# Mutations in a nanobody modelled against a Rhodomicrobium LprI-like domain

The target is the lysozyme inhibitor LprI-like N-terminal domain-containing protein from Rhodomicrobium.

Target sequence: MRIFFAFFICMAASSHARAEEVRQPLDACLDKAMSTAATVDCIGRDFERNDAELNRIYKTLLEKNSSEDDAQEIRGRLIESQRAWLKFRDTNCNWRGSVMLGGTGEKVIVSGCVNQMTIDRVKELKAD

Starting nanobody (VHH), numbered sequentially along the chain: EVQLVESGGGLVQAGGSLRLSCVASGINISDSGMAWYRQPPGNERDWVATIWGEGKYYADSVKGRFTVSRDNAKNTLYLQMNSLEPEDTATYYCWDVNNLIWGQGTLVTVSS

The predicted pose of the binder on its target:
């Protein structure tokens, strides 16, 4: 005669809710990177996010209401400013990355520079 | 005038640790990209680590063993080097990406 006692173990949910640490997407990506190429890819994905935010802010500024008399002039100055800034970002970062031209760190320096300048430009345009 | 001065190099046993410092003057390092390079004896300079904004980046050979950081109040860049190996023997240079300036270097020798 086999007696089976089914013990219902009521597992109390753990009372300590783990505080989820909010990690920046770049940091989470870099933690998994196993090569310099993977590191550059992480920076590139972060750049895509920051570039999208920059474009969103830029479009908002282009659409900002003003009097009809000055709207075209103000938009024209913004367009010209942003074009010059994009050219400067790309050429400046390429130049700074050339300290050890063809070296292992070149792509990291260039991509890191482009990403950081884009982050800083987002902050600048948001403050206006 | 911008100057970078490295220190903290020396002789250490394999498996040991060292902390390198790079003190900057004439600039604010919080506004700049900063990097560590190293030159092994008889070899070219190789990139080690970069800090830019909140981003920290490492060469494959040092990832998990080395940590780059900075103290903005002291205007100082750091390289914490753990689990040192004889292959880490080199002169270590601090480099300012924005100002295009090298420090004088500090020698690290890792003995077996």
């Amino acid at each position: 005669m086999r007696i089976f006692f089914a013990f219902f173990i009521c597992m109390a949910a753990s009372s300590h809710a783990r505080a989820e640490e909010v990690r920046q997407p770049l940091d989470a990506c870099l933690d998994k990177a196993m090569s310099t190429a993977a590191t550059v890819d992480c920076i590139g994905r972060d750049f895509e996010r920051n570039d999208a935010e920059l474009n969103r802010i830029y479009k908002t500024l282009l659409e900002k209401n003003s009097s009809e008399d000055d709207a075209q002039e103000i938009r024209g100055r913004l367009i010209e400013s942003q074009r010059a800034w994009l050219k400067f970002r790309d050429t400046n970062c390429n130049w700074r990355g050339s300290v050890m031209l063809g070296g292992t760190g070149e792509k990291v320096i260039v991509s890191g520079c482009v990403n950081q300048m884009t982050i800083d430009r987002v902050k600048e345009l948001k403050a206006d | 005038e911008v100057q970078l001065v490295e220190s903290g190099g020396g002789l250490v046993q394999a498996g040991g640790s060292l902390r390198l410092s790079c003190v900057a003057s004439g600039i604010n390092i919080s506004d700049s990209g900063m990097a560590w390079y190293r030159q092994p004896p008889g070899n070219e300079r190789d990139w080690v680590a970069t800090i830019w904004g909140e981003g920290k980046y490492y060469a494959d050979s040092v990832k998990g063993r080395f940590t780059v950081s900075r103290d903005n109040a002291k205007n100082t860049l750091y390289l914490q080097m753990n689990s040192l190996e004889p292959e880490d023997t080199a002169t270590y240079y601090c480099w300012d990406v924005n100002n295009l300036i090298w420090g004088q270097g500090t020698l690290v020798t890792v003995s077996s």

Nothing here rests on measurement; all structures and outcomes are computed predictions.

## Trial 1

Mutating Tyr57 to Val in the nanobody's CDR2 gives a large predicted loss. The tyrosine lies against target Leu30, Thr39, Ile43 and Val108, a mostly nonpolar patch. With valine, the nanobody cannot be placed reliably, perhaps because the short side chain leaves too much of this patch uncovered. The starting design remains the incumbent, the best design so far.

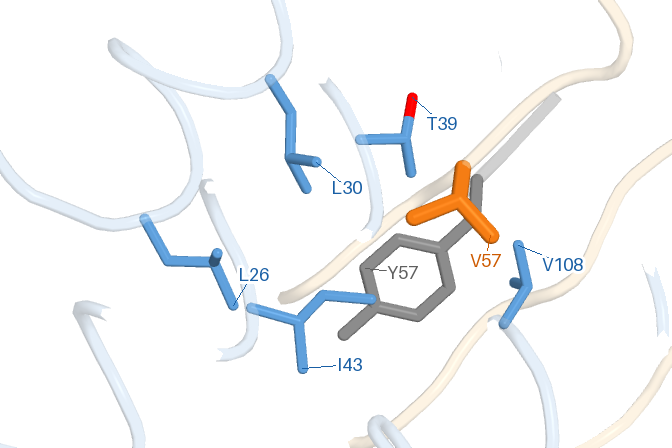
Tyr57 to Val near target Leu30, Thr39, Ile43 and Val108, with the old side chain gray, the new one orange and target residues blue. Each close-up shows one of several predicted models, with close polar atoms joined by dashes; a bond that most other predictions lack is treated as absent in the text.

## Trial 2

Tyr57 to Arg scores below the incumbent. Arginine reaches the same four target residues, while binder Trp52 gains contact with target Ile109 and the binder's Gly55 backbone hydrogen-bonds to target Asp27. The contacts do not explain the loss, although a charge may be poorly accommodated on this patch.

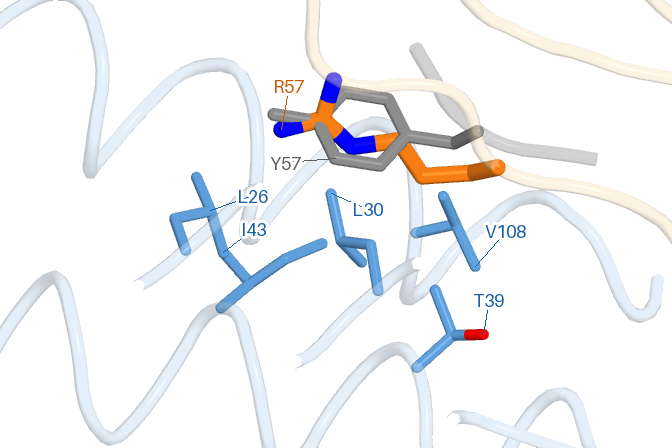
Tyr57 to Arg, with target Leu30, Thr39, Ile43 and Val108.

## Trial 3

Trp52 to Ser, in CDR2, is strongly disfavored by the calculation. The indole rests on target Gly112, Cys113 and Gln116, and without it no dependable binding mode emerges. Glycine leaves a helix surface open to a broad ring, which serine is probably too small to replace.

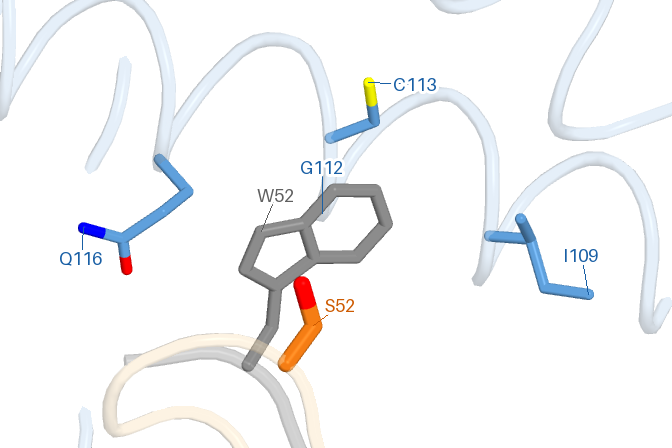
Trp52 to Ser, with target Ile109, Gly112, Cys113 and Gln116.

## Trial 4

Leu100 to Ile, in CDR3, is expected to reduce affinity. Both isomers touch target Trp95, but the variant loses the contact between binder Arg45 and target Met100. Branching nearer the backbone may shift the fit slightly.

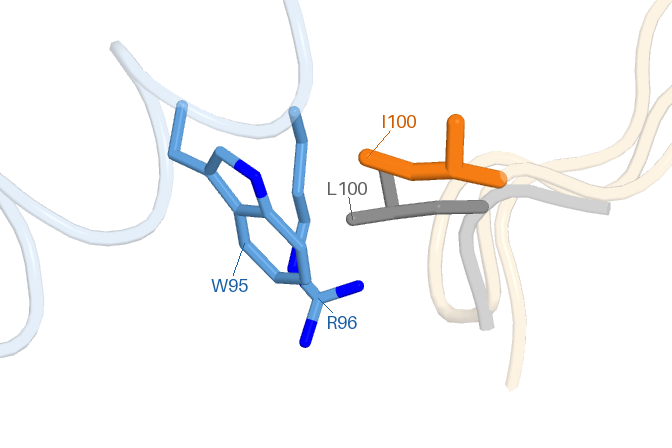
Leu100 to Ile, with target Trp95 and Arg96.

## Trial 5

Tyr57 to Gln is predicted to be very harmful. The nanobody's placement becomes uncertain. A polar amide is plausibly a poor substitute for the ring against target Leu30, Ile43 and Val108.

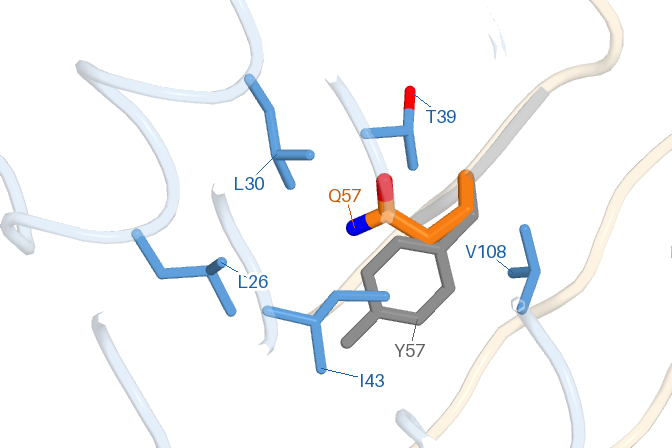
Tyr57 to Gln, laid onto the earlier design's pose, with target Leu30, Thr39, Ile43 and Val108.

## Trial 6

Tyr57 to Pro brings a predicted loss. Proline retains target Leu30, Thr39 and Val108 but no longer reaches Ile43, and a new hydrogen bond from the binder's Trp47 backbone to target Thr104 does not compensate. Reduced coverage may contribute, though the contacts do not show why proline fares better than valine.

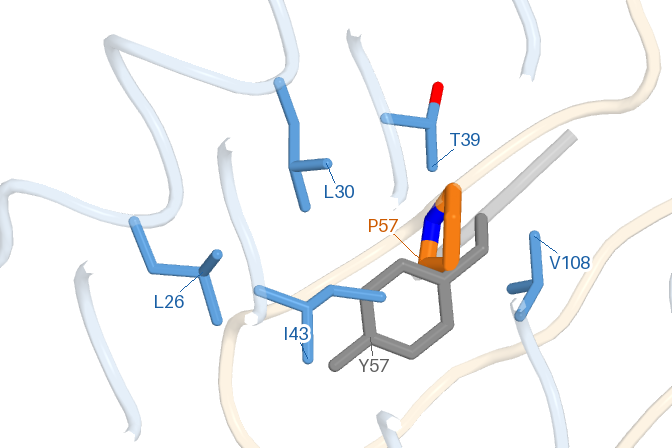
Tyr57 to Pro, with target Leu30, Thr39, Ile43 and Val108.

## Trial 7

The calculation disfavors Trp95 to Ser in the nanobody's CDR3. Tryptophan covers target Val99 and Ile109, whereas serine makes no persistent contact. Binder Tyr37, Trp47 and Asn98 gain interactions, while Arg45, Trp52 and Tyr57 lose some. A small polar side chain probably leaves this hydrophobic spot underfilled.

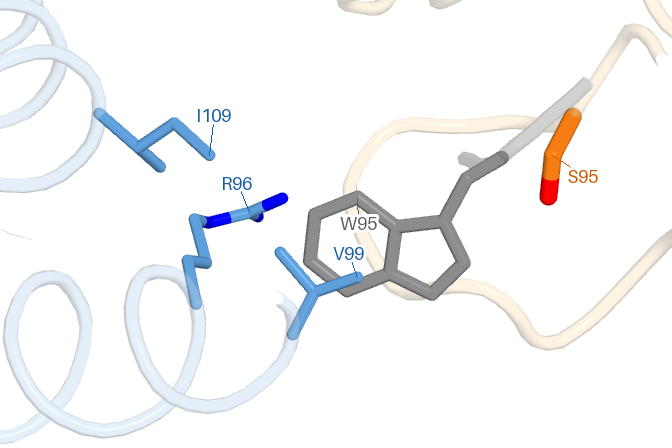
Binder Trp95 to Ser, with target Arg96, Val99 and Ile109.

## Trial 8

Thr50 to Glu, in CDR2, scores far below the incumbent. Threonine only grazes target Ile109, and the glutamate variant has no well-defined position on the target. Burying a carboxylate beside that nonpolar residue is a likely cause.

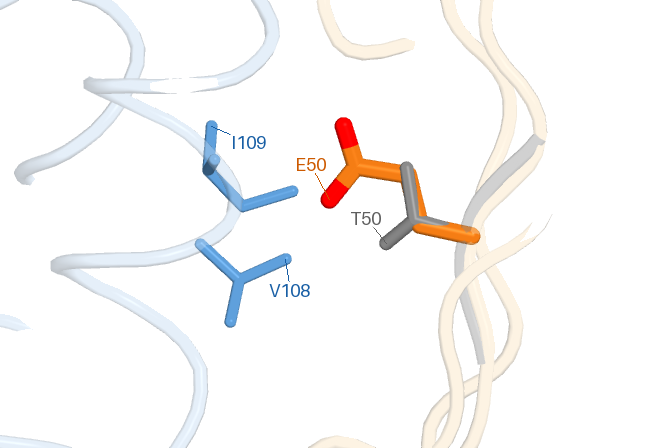
Thr50 to Glu, laid onto the earlier design's pose, with target Val108 and Ile109.

## Trial 9

Together, Tyr57 to Leu, Trp95 to Ile and Val97 to Glu are expected to reduce affinity sharply. No reliable complex is modelled. Two aromatic rings are removed, and a charge replaces the CDR3 valine that touches target Arg96 and hydrogen-bonds to it through the backbone. The loss cannot be assigned to any one mutation, and the starting design is still the incumbent.

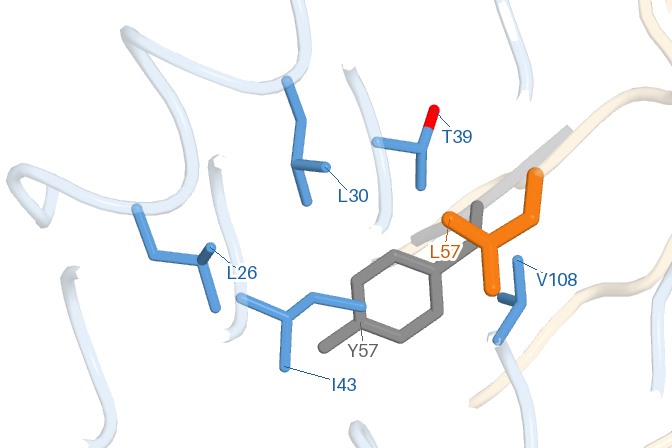
Tyr57 to Leu, with target Leu30, Thr39, Ile43 and Val108.

## Trial 10

Thr50 to Met yields a predicted gain. Where threonine scarcely meets target Ile109, methionine lies against both Val108 and Ile109, although binder Tyr57 loses target Thr39. A long, flexible, uncharged side chain appears to fill space that threonine leaves open and glutamate does not suit. Met50 is carried forward in the new incumbent.

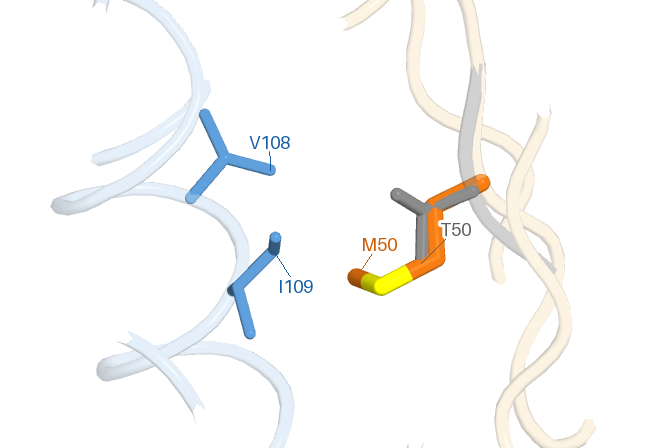
Thr50 to Met, with target Val108 and Ile109.

## Trial 11

Gly55 to Trp, in CDR2, gives a large predicted loss. Glycine makes only marginal contact with target Leu26 and Leu30, while tryptophan meets Gln24, Leu26 and Asp27. The added contacts do not account for the result. Possibly, with binder Tyr57 nearby, the ring can only settle on this partly polar surface.

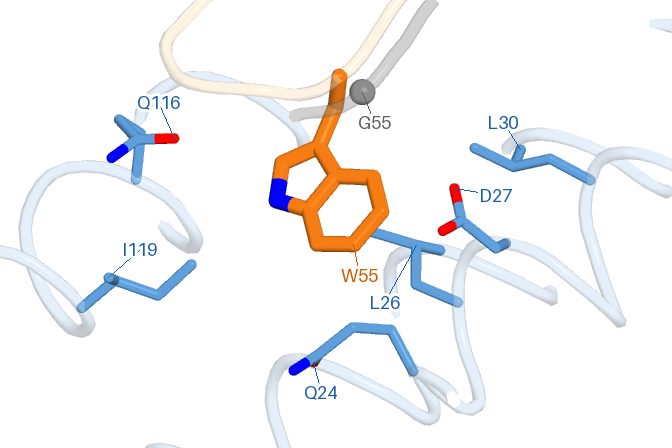
Gly55 to Trp, with target Gln24, Leu26, Asp27 and Leu30.

## Trial 12

Val97 to Thr is predicted to be harmful. The backbone hydrogen bond to target Arg96 survives, but the close packing against that residue does not, and binder Arg45 and Trp102 both lose target Met100. Exchanging a methyl for a hydroxyl may loosen this edge of the interface in the present design.

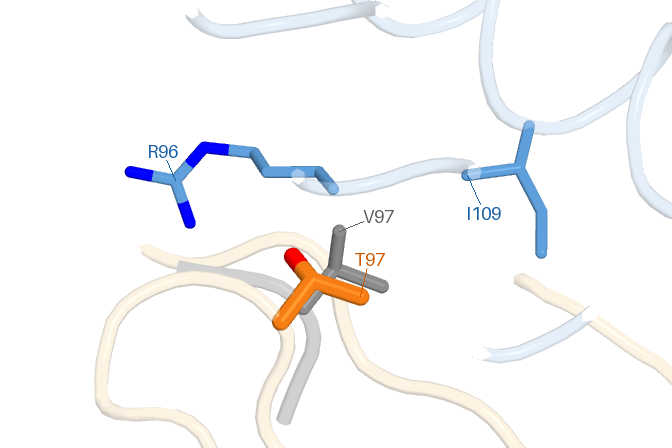
Val97 to Thr, with target Arg96 and Ile109.

## Trial 13

Tyr57 to Trp scores far below the incumbent. Tyrosine here contacts target Leu30, Ile43 and Val108, whereas the tryptophan variant cannot be docked with any certainty. The larger ring may not fit, suggesting that shape matters as well as nonpolar character.

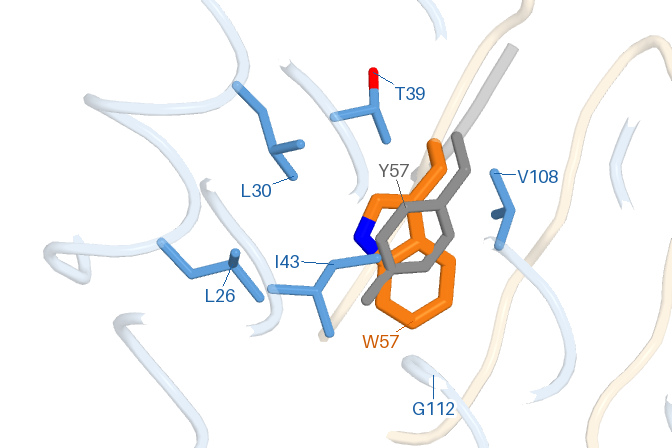
Tyr57 to Trp, with target Leu30, Ile43, Val108 and Gly112.

## Trial 14

Binder Trp95 to Leu is favored by the calculation. In the incumbent, tryptophan touches only target Val99, and leucine keeps that contact. Binder Asn98 and Leu100 gain packing with target Arg96 and Val99, respectively, while binder Asp60 loses its hydrogen bond to target Thr36. Leucine may let CDR3 settle closer while supplying the nonpolar surface that serine lacks. Leu95 joins Met50 in the incumbent.

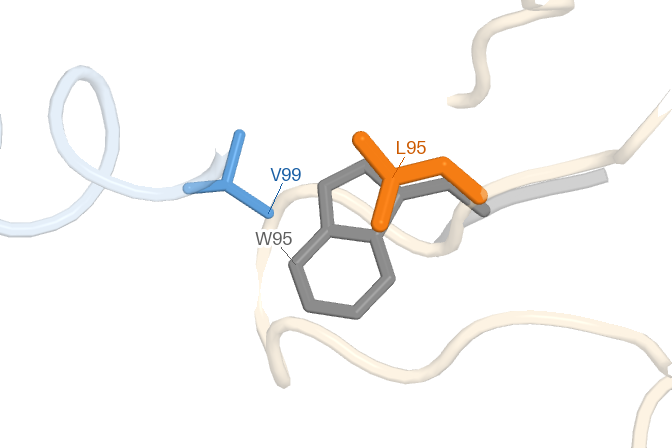
Binder Trp95 to Leu, with target Val99.

## Trial 15

Combining Gly55 to Trp, Tyr57 to Val and Val97 to Thr is expected to enhance affinity. Glycine hardly reaches target Leu26, but Trp55 now lies against Leu26, Ile43, Gly112 and Asn115 and hydrogen-bonds to Gln116. Val57 keeps target Leu30 and Ile43, exchanging Val108 for Thr39. Thr97 sits against target Ile109, which valine only brushes. In the framework, Asp46 and Trp47 gain hydrogen bonds to target Thr104 and Thr36, respectively. Binder Arg45, Trp52 and Asp60 each lose a contact.

Each mutation is disfavored alone in an earlier design. One interpretation is that the smaller Val57 makes room for Trp55, which covers surface that valine alone would leave bare. No variant isolates that pairing, the role of Thr97 or the influence of the changed background. All three mutations enter the incumbent.

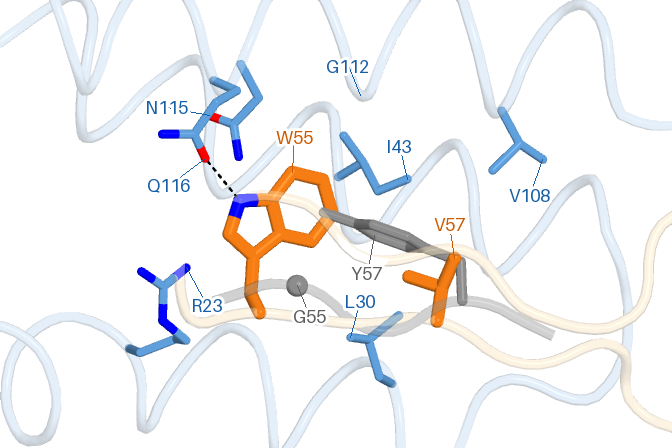
Tyr57 to Val and Gly55 to Trp, with target Leu30, Ile43, Val108, Gly112, Asn115 and Gln116.

## Trial 16

Leu95 to Tyr results in a predicted loss. Tyrosine still touches target Val99, but binder Leu100 no longer does, as is also the case with tryptophan at this position. An aromatic ring may hold CDR3 away from the helix. Leu95 is retained.

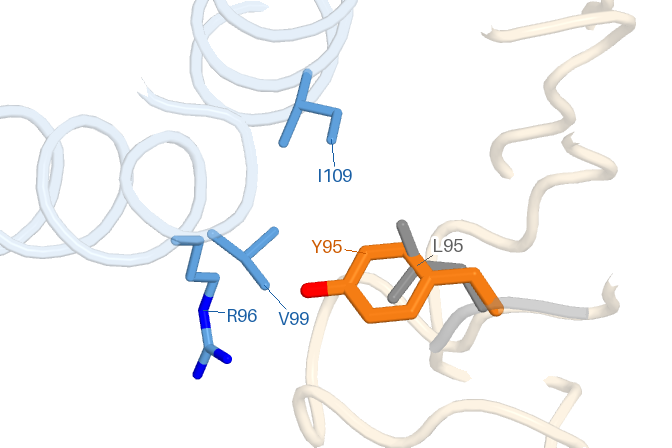
Leu95 to Tyr, with target Arg96, Val99 and Ile109.

## Final design and the target's preferences

The best design overall is that of trial 15, carrying Met50, Trp55, Val57, Leu95 and Thr97. It scores far above the starting nanobody, and its interface is predicted with confidence.

Final sequence: EVQLVESGGGLVQAGGSLRLSCVASGINISDSGMAWYRQPPGNERDWVAMIWGEWKVYADSVKGRFTVSRDNAKNTLYLQMNSLEPEDTATYYCLDTNNLIWGQGTLVTVSS

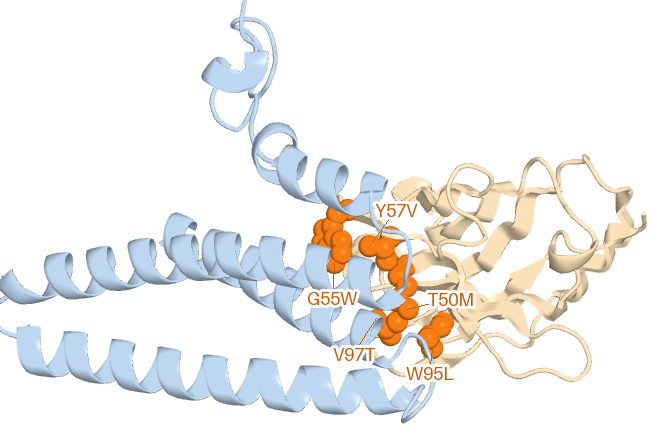
The final complex, with the target pale blue, the binder pale orange and side chains that differ from the start as orange spheres.

The predictions favor close, largely nonpolar coverage of the target's helices. In CDR2, this means a flexible hydrophobic residue at position 50, methionine, against target Val108 and Ile109, and a broad ring at 52 over target Gly112. Positions 55 and 57 are best considered together: a large ring beside a small aliphatic residue covers target Leu26, Leu30 and Ile43, an arrangement favored here in the company of Thr97.

In CDR3, the calculation prefers a medium-sized aliphatic residue, leucine, at 95 against target Val99, and leucine over isoleucine at 100 against target Trp95. Binder Asn98 holds target Arg96 through a backbone hydrogen bond. The framework contributes in the model too, although it is untested by mutation: Tyr37 and Trp102 meet target Met100, Trp47 spans target Thr36, Gly105 and Val108, and Asp46 and Lys63 add hydrogen bonds.

The predictions argue against charged or polar residues at 50 and 57, serine at 52 or 95, aromatic bulk at 95, and changing position 55, 57 or 97 in isolation in the ways tried here.